# Tuning an antibody against elongation factor G

The target is a segment of bacterial elongation factor G, and the binder is an antibody Fv.

Target: MIVLKQRWPINANPLLLEPIYNIEVTVPEHNLGDVMGDISGRRGQIMGMESDGNFQIIKAQVPQMDIYRYSTVVPSLTGGCGIHSEEFSHYEEM

Starting design: VH: EVQLVESGGGLVQPGGSLRLSCAASGFSSKYYQDHWVRQAPGKGLEWVASIFPVIDKTSYADSVKGRFTISADTSKNTAYLQMNSLRAEDTAVYYCARQDFSGGGPPFGLPYWGQGTLVTVSS VL: DIQMTQSPSSLSASVGDRVTITCRASQSVFYLVAWYQQKPGKAPKLLIYSASNLYSGVPSRFSGSRSGTDFTLTISSLQPEDFATYYCQQNDGWNFPWTFGQGTKVEIK

Computed backbone of the complex, before any changes:
């Protein structure tokens, strides 16, 4: 969803904003590089990384329009072993 | 408490080689990127090379591709820059910088820098 | 490669002045720009990351903003310790090379 930001004066050209989502992707260690490459291709910004046993947790911010099919892509890149979650973070100028 | 210390700089003739080291201490996460950034005397900053040791991913500026190699020894928490076929234009202070993904630092800024080590390439 | 064109190359200002430094990217870098302060003989210090986020410990008189491919560093009230050279950097994460602007030297009158 794209949001128009009103500027002063009210009839000036509006600023287009796009929603940014926080994602958390949990993957096996050997899939880390492929998943990081995929996030990068989606204009993703890595916010943090940690491990949980043999799994790696990637926290990133990705524009909503670039998250398409991520519920399919993560299992495909990880041979069915990866999972992810997403939640709205904020808006950024397009 | 965190610290980066460069070493290995010096005077070398054109065509020569040097190896720079960046020893890191006080960092606890294995998730980090190390970078080399150089600054010629009286000039601005220039990114040179980066490494993400966890996946052994390296990247180089066009000006150094094929001549410089970045590497890491994670057991010593140390990054290296092997510089071969040195040219006069490689003369600069070389800084190492670290981006740490432990969750407390900025995602893409470079908050941690060493003091720099001077490399002079001159006949 | 993305060029970061920084202006002005130098400026001279008095304590208390509002100082503005701009940096223009040659193509979209989203909001992934950082600003650094460097004093003579010292390593750069991070001021601003992701266009507008103030790094921990940086005085609140420093701020950053973005309008399209134009990025701005503002010092709201210049202090004597702000005499330094300032650099912008695009750091589009995984899109190398990362590039710096050429720098802006700020001199205190």
């Amino acid at each position: 969803m794209i949001v128009l930001k009103q500027r002063w004066p009210i009839n000036a050209n509006p600023l287009l904003l796009e929603p940014i989502y926080n994602i958390e992707v949990t993957v096996p260690e050997h899939n880390l590089g492929d998943v990081m490459g995929d996030i990068s291709g989606r204009r993703g910004q890595i916010m943090g990384m940690e491990s949980d046993g043999n799994f790696q947790i990637i926290k990133a911010q990705v524009p909503q329009m670039d998250i398409y099919r991520y519920s399919t892509v993560v299992p495909s890149l990880t041979g069915g072993c990866g999972i992810h979650s997403e939640e709205f973070s904020h808006y950024e100028e397009m | 408490e965190v610290q980066l210390v460069e070493s290995g700089g010096g005077l070398v003739q054109p065509g020569g080689s040097l190896r720079l080291s960046c020893a890191a201490s006080g960092f606890s996460s294995k998730y980090y990127q190390d970078h080399w950034v150089r600054q010629a005397p009286g000039k601005g900053l220039e990114w040179v090379a980066s490494i993400f040791p966890v996946i052994d991913k390296t990247s180089y500026a066009d000006s150094v591709k094929g001549r410089f190699t970045i590497s890491a020894d994670t057991s010593k928490n140390t990054a290296y820059l092997q510089m071969n076929s040195l040219r006069a234009e490689d003369t600069a202070v070389y800084y190492c910088a670290r981006q740490d993904f432990s969750g407390g630092g900025p995602p893409f800024g470079l908050p941690y820098w060493g003091q720099g080590t001077l490399v002079t390439v001159s006949s | 490669d993305i060029q970061m064109t920084q202006s002005p190359s130098s400026l001279s200002a008095s304590v208390g002045d509002r100082v503005t430094i701009t940096c223009r990217a040659s193509q979209s870098v989203f909001y992934l720009v950082a600003w650094y302060q460097q004093k003579p003989g010292k390593a750069p210090k991070l001021l601003i990351y992701s266009a507008s986020n103030l790094y921990s410990g940086v005085p609140s008189r420093f701020s950053g903003s973005r309008s399209g491919t134009d990025f701005t560093l503002t010092i709201s009230s210049l202090q004597p310790e702000d005499f330094a050279t300032y650099y912008c950097q695009q750091n589009d994460g995984w899109n190398f090379p990362w590039t710096f602007g050429q720098g802006t030297k700020v001199e205190i009158k």

Every structure and outcome here comes from prediction, with nothing measured in a lab. Numbering is sequential along each chain; binder residues carry VH or VL, and the rest are the target's.

The starting design straddles the strand running from Gln45 to Ser51. VH CDR-H3 lies along it, with VH Phe101 hydrogen-bonded backbone to backbone with Met49. CDR-H2 and CDR-L3 cover the helical face around Leu32 and Met36, while CDR-L1 reaches Ile20, Pro63 and Glu92.

## Round 1

We begin with VH Phe52Arg + VL Phe30Leu + VL Leu32Tyr + VL Ser50Arg. VH Phe52 rests on Met36 and Met49, VL Phe30 on Glu18, Ile20, Pro63 and Glu92, and both VL Leu32 and VL Ser50 meet Gln45.

The predicted verdict is strongly affinity-reducing. No reliable pose emerges. Arginine between methionines is a plausible liability, but any of the four could be responsible.

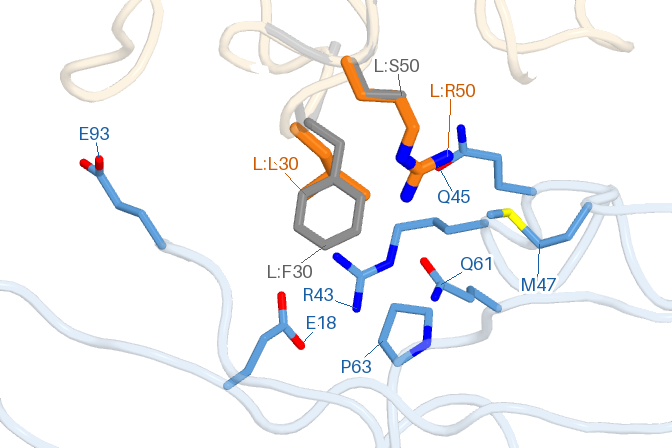
VL Phe30Leu + VL Ser50Arg overlaid on the earlier pose near Arg43, Gln45 and Pro63, with old side chains gray, new ones orange and target residues blue. Here and below, any dashes link polar atoms that lie close in one sampled model; only those that persist from model to model count as bonds in the text.

## Round 2

VL Phe30Ser + VL Tyr31Thr replaces two neighboring rings that both touch Glu92.

Predicted recognition of the target is far poorer, and the complex cannot be placed confidently. Two small side chains probably leave too little surface here.

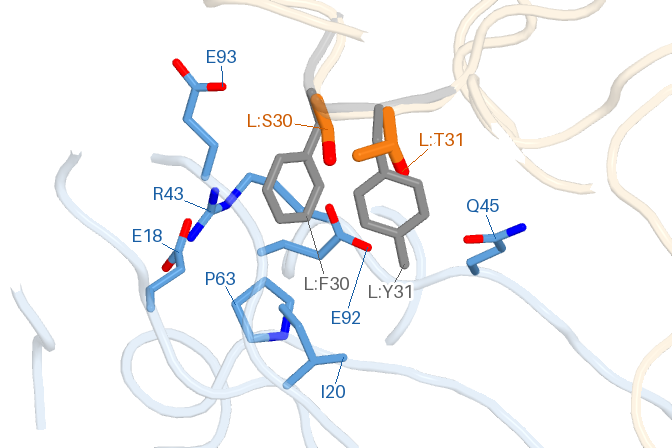
VL Phe30Ser + VL Tyr31Thr overlaid on the earlier pose near Ile20, Pro63 and Glu92.

## Round 3

In VH Val54Phe + VL Tyr31Ile, the outgoing valine grazes Leu32 and the tyrosine leans on Glu92.

Computed binding is much lower. With no dependable pose, contacts cannot explain the loss.

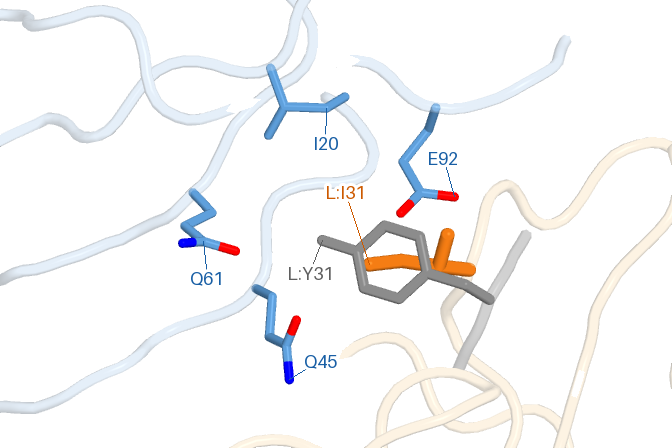
VL Tyr31Ile with Ile20, Gln45, Gln61 and Glu92.

## Round 4

VH Phe101Leu + VH Gly104Glu + VH Phe108Asn reworks CDR-H3. VH Phe101 covers Ile46, Gly48 and Met49, VH Gly104 has no lasting contact, and VH Phe108 lies against Gln45.

The trio is predicted to improve binding and becomes the running best. VH Leu101 keeps the backbone bond and packing with Met49, VH Glu104 finds no steady partner, and VH Asn108 only brushes Gln45. Shedding bulk may help the loop settle, though the contacts show no obvious gain.

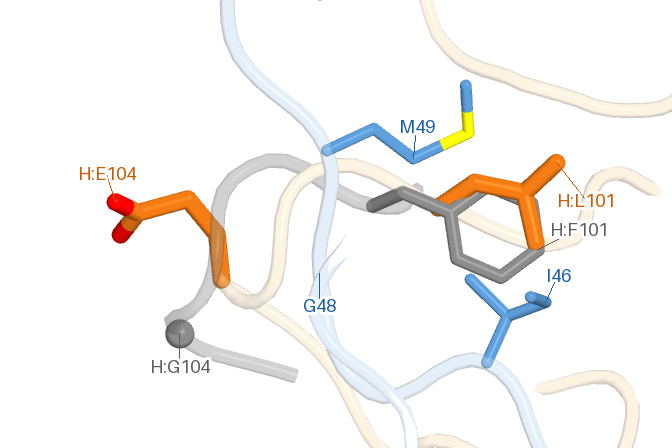
VH Phe101Leu + VH Gly104Glu beside Ile46, Gly48 and Met49.

## Round 5

Next is VH Ser102Leu + VH Pro107Val + VL Tyr31Ile. The serine skims Gly48 and Met49, the proline sits on Gln45 and Met47, and the tyrosine meets Glu92.

With these applied, binding is expected to be sharply reduced. The pose is uncertain; losing proline's rigidity is one possible cause.

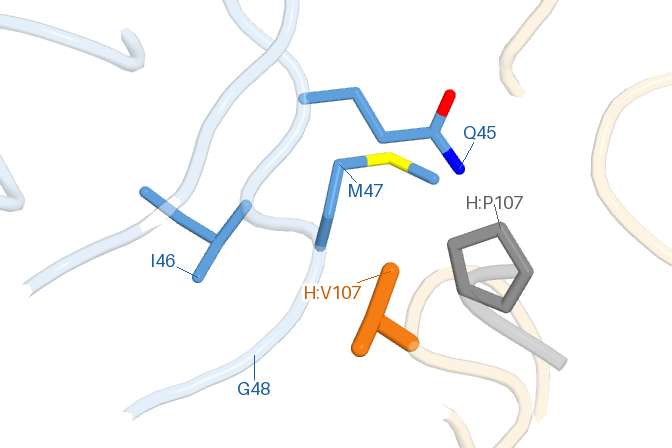
VH Pro107Val beside the target's Gln45 to Gly48.

## Round 6

VH Gly103Asn + VH Pro107Val pairs the same proline replacement with one at a glycine lightly touching Met47 and Gly48.

The prediction is affinity-reducing. VH Asn103 adds nothing, while VH Val107 loses Met47 and only grazes Gln45. Proline seems the closer fit to this strand.

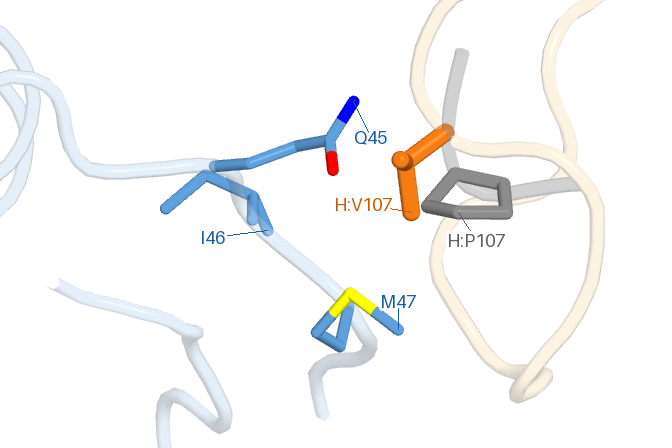
VH Pro107Val with Gln45, Ile46 and Met47.

## Round 7

VH Leu101Tyr + VH Ser102Gln + VL Tyr31Asn changes the leucine bonded to Met49, the serine beside it and the tyrosine on Glu92.

Modelled recognition is poorer. VH Tyr101 keeps the backbone bond and reaches Ile46, VH Gln102 skims Met49, and VL Asn31 still meets Glu92. VH Lys30 gains a salt bridge to Glu29, but VL Phe30 loses Glu18 and Pro63, which may outweigh the gains.

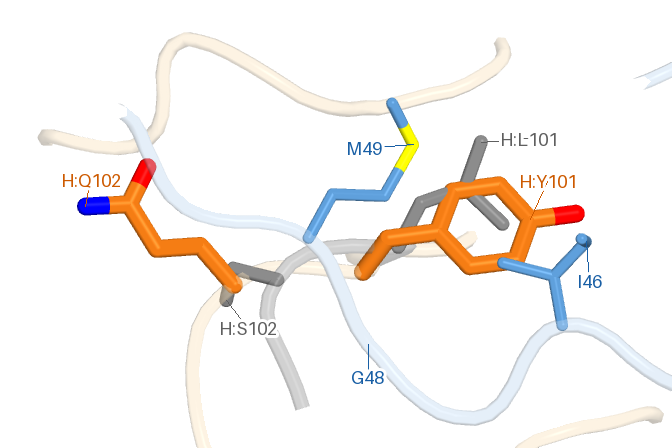
VH Leu101Tyr + VH Ser102Gln beside Ile46, Gly48 and Met49.

## Round 8

In VH Val54Phe + VL Trp94Gln, the valine is just within reach of Glu29 and Leu32, and the tryptophan lies on Met36 and Ser40.

Predicted binding is higher, making this the running best. VH Phe54 spreads over Glu29, Leu32 and Gln56, plausibly filling space valine left empty. VL Gln94 keeps the tryptophan's partners and adds a hydrogen bond from its backbone to Ser40, while VH Lys30 now bonds to Ser51. Evidently VH Phe54 can work in different company from round 3.

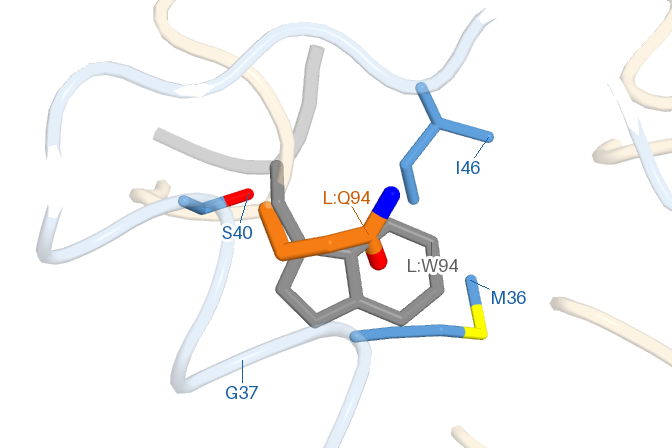
VL Trp94Gln with Met36, Gly37, Ser40 and Ile46.

## Round 9

VH Tyr31Arg + VH Pro107Leu replaces the proline on Gln45 and Met47, and a tyrosine that covers Met49 and Glu50 while hydrogen-bonding to Ser51 and Gln56.

The pair is predicted to impair binding severely. VH Arg31 still bonds to Ser51 and Gln56 but loses the ring's packing and its bond to the Ser51 backbone. VH Leu107 trades Gln45 for Ile46. Both original rings probably supply a fit that flexible side chains miss.

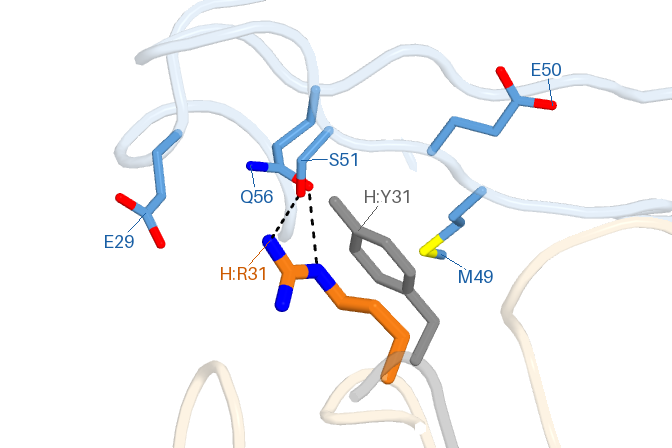
VH Tyr31Arg among Met49, Glu50, Ser51 and Gln56.

## Round 10

Now comes VH Phe52Thr + VL Asp92Ala + VL Asn95Tyr. The phenylalanine touches Leu32, Met36 and Met49; the aspartate brushes Ser40, and the asparagine bonds to its backbone.

Binding is expected to be roughly maintained, and the running best stands. VH Thr52 and VL Ala92 make no steady contact, and VL Tyr95 meets Gly37. VH Phe54 leaves Glu29 and Gln56 for the two methionines, perhaps compensating for the missing ring.

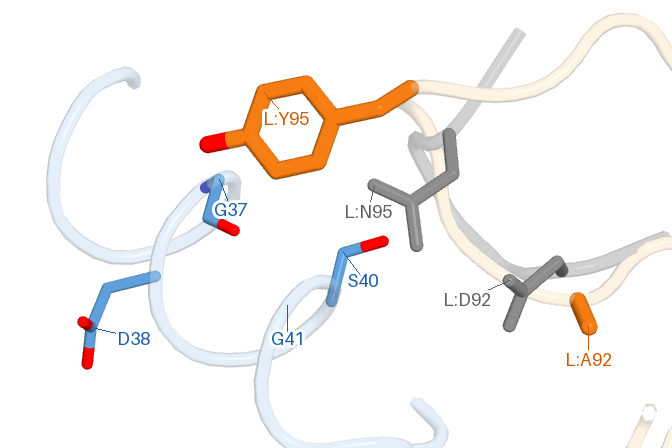
VL Asn95Tyr + VL Asp92Ala near Gly37, Asp38 and Ser40.

## Round 11

This round tries VL Phe30Arg + VL Tyr31Ile + VL Leu32Lys + VL Gly93Asn. The phenylalanine touches Glu18, Ile20, Arg43 and Pro63, the tyrosine Glu92, the leucine Gln45, and the glycine, faintly, Ser40.

The predicted verdict is affinity-enhancing, giving a new running best. VL Arg30 forms a salt bridge with Glu92, bonds to the Arg43 backbone and keeps Pro63. VL Lys32 bonds to the Gly44 backbone, VL Asn93 bonds to Gln45, and VL Ile31 stays on Glu92. Although VL Ser50 and VL Gln94 lose their hydrogen bonds, long, positive donors seem to suit this patch of carbonyls and carboxylate.

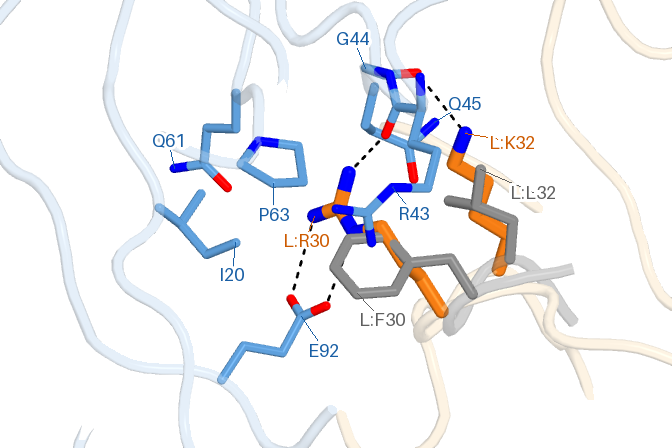
VL Phe30Arg + VL Leu32Lys with Arg43, Gly44, Gln45 and Glu92.

## Round 12

VH Phe52Met + VH Leu101Phe + VH Gly103Asn + VH Pro107Val alters the ring on Met36 and Met49, plus three residues lining the target strand. The proline's backbone now bonds to Gln45.

Predicted recognition is far poorer, with no trustworthy pose. The glycine and proline replacements echo round 6, so a disturbed CDR-H3 is a reasonable suspect.

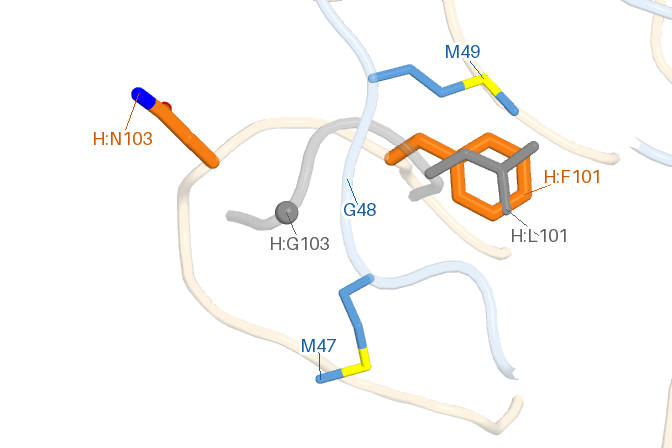
VH Leu101Phe + VH Gly103Asn overlaid on the earlier pose near Met47, Gly48 and Met49.

## Round 13

VH Ser102His + VH Asn108Phe enlarges two residues in light contact, the serine with Gly48 and Met49, the asparagine with Gln45.

Computed binding is much lower, and the placement is unreliable. Phenylalanine occupied VH 108 originally, so suspicion leans toward the histidine, without proof.

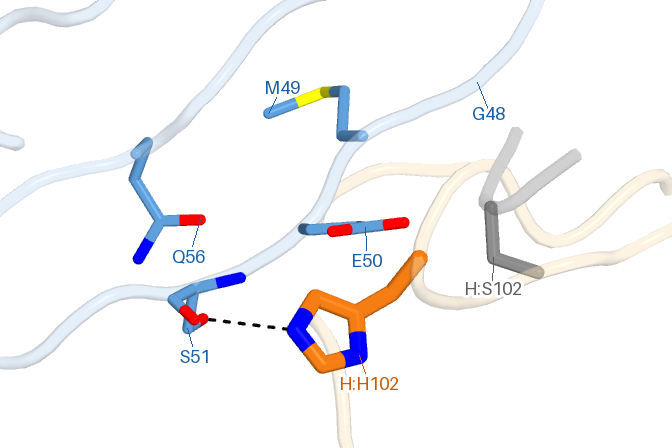
VH Ser102His beside the target's Gly48 to Ser51 and Gln56.

## Round 14

VH Gly103Asn + VL Arg30Ile + VL Lys32Pro replaces the glycine near Met47 and Gly48, the arginine linking Arg43 and Glu92, and the lysine bonded to Gly44.

The combination is predicted to impair binding greatly. VH Asn103 gains hydrogen bonds to Met49 and Glu50, but VL Ile30 and VL Pro32 merely rest against Glu92 and Gln45. Neither side chain can donate a hydrogen bond or carry charge, which likely costs more.

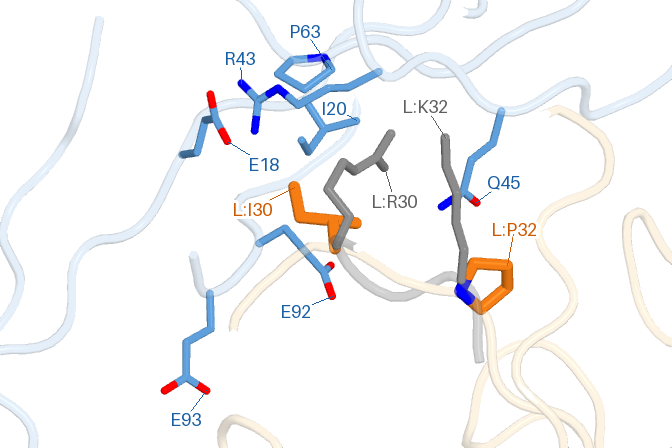
VL Arg30Ile + VL Lys32Pro near Arg43, Gln45 and Glu92.

## Round 15

VH Lys30Arg + VH Gly103Arg + VL Arg30Leu changes the lysine bonded to Ser51, along with that same glycine and arginine.

Binding is expected to be reduced. VH Arg30 loses the Ser51 bond, and VL Leu30 retains only packing with Arg43. VH Arg103 pairs with Glu50 but sits near the like-charged Lys59, so its salt bridge may be a poor trade for the one lost at Glu92.

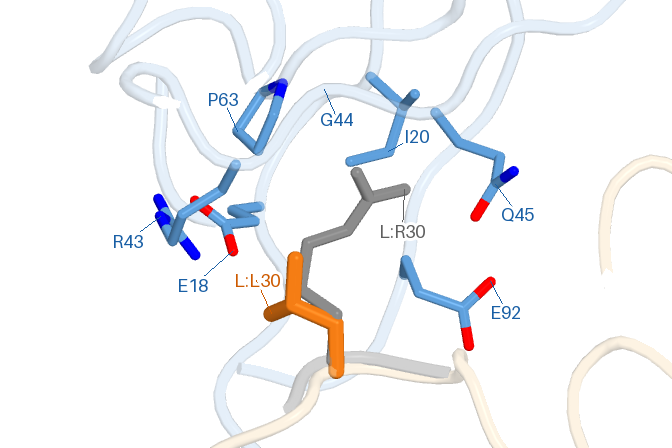
VL Arg30Leu with Arg43, Pro63 and Glu92.

## Round 16

In VL Arg30Gly + VL Ser50Pro + VL Asp92Asn, the arginine holds Arg43, Pro63 and Glu92, the serine skims Gln45, and the aspartate grazes Ser40, Gly44 and Gln45.

The prediction is strongly affinity-reducing. The antibody adopts a different pose, with VL Asn92 bonded to the target's Glu92 and neither VL Gly30 nor VL Pro50 in steady contact. Removing the arginine may have released an anchor.

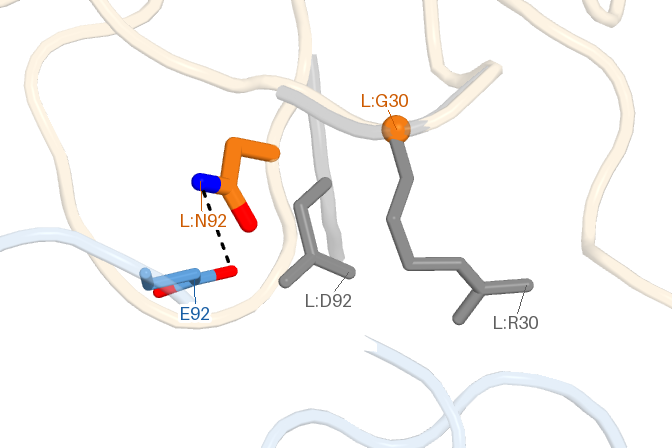
VL Arg30Gly + VL Asp92Asn near the target's Glu92, with the old binder overlaid on the new pose.

## Round 17

VH Phe52Leu + VH Leu101Phe + VH Ser102Lys + VH Pro107Thr revisits the ring on Met36, the leucine and serine by Met49, and the proline on Gln45 and Met47.

Modelled recognition is far poorer. No pose is convincing enough to assign blame, though changes at VH 102 and 107 recur in earlier losses.

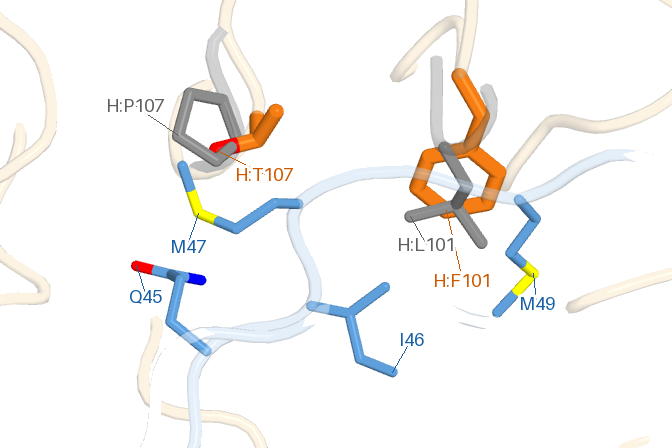
VH Pro107Thr + VH Leu101Phe overlaid on the earlier pose near Gln45, Met47 and Met49.

## Round 18

VH Tyr31Arg + VH Phe54Trp + VL Arg30Leu replaces the tyrosine spanning Met49 to Ser51 and Gln56, the ring on Glu29, Leu32 and Gln56, and the arginine paired with Glu92.

Predicted binding is much lower. VH Arg31 loses Glu50 and the Ser51 backbone, and VL Leu30 gives up its polar links. VH Trp54 shifts to Leu32 and Met49, while VH Phe52 loses Met49. Several footholds apparently weaken together.

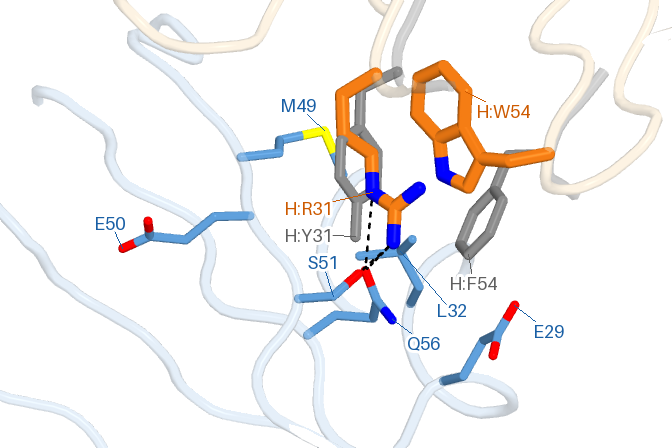
VH Tyr31Arg + VH Phe54Trp among Leu32, Met49, Ser51 and Gln56.

## What this target wants

The best design comes from round 11 and carries the replacements of rounds 4, 8 and 11. Its interface is confidently modelled, and it is predicted to bind far better than the start.

Final design: VH: EVQLVESGGGLVQPGGSLRLSCAASGFSSKYYQDHWVRQAPGKGLEWVASIFPFIDKTSYADSVKGRFTISADTSKNTAYLQMNSLRAEDTAVYYCARQDLSGEGPPNGLPYWGQGTLVTVSS VL: DIQMTQSPSSLSASVGDRVTITCRASQSVRIKVAWYQQKPGKAPKLLIYSASNLYSGVPSRFSGSRSGTDFTLTISSLQPEDFATYYCQQNDNQNFPWTFGQGTKVEIK

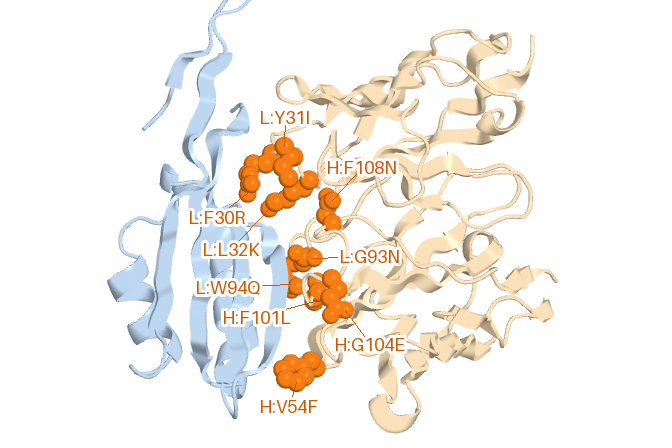
The whole final complex, target pale blue and binder pale orange, with side chains that differ from the start as orange spheres.

Every round changes several residues, so preferences at single positions remain inferences. Along the target strand, the predictions favor leucine at VH 101, backbone-bonded to Met49, and proline at VH 107 against Gln45 and Met47. VH Tyr31 combines packing with hydrogen bonds to Ser51 and Gln56, supported by VH Lys30.

Over Leu32, Met36 and Met49, they favor hydrophobic cover from VH Phe52, VH Phe54 and VH Ile55, although the ring at 52 is dispensable in one combination. VL Gln94 suffices at Met36.

Around Arg43, Gly44, Gln45 and Glu92, they favor donors and positive charge: VL Arg30, VL Lys32 and VL Asn93. VL Ile31 rests on Glu92, and framework residues VL Arg66 and VL Gly68 hold Glu93.

The changes to avoid, by these predictions, are enlarging VH Ser102 or VH Gly103, replacing VH Pro107, swapping VH Tyr31 for arginine, and putting small or aliphatic residues at VL 30.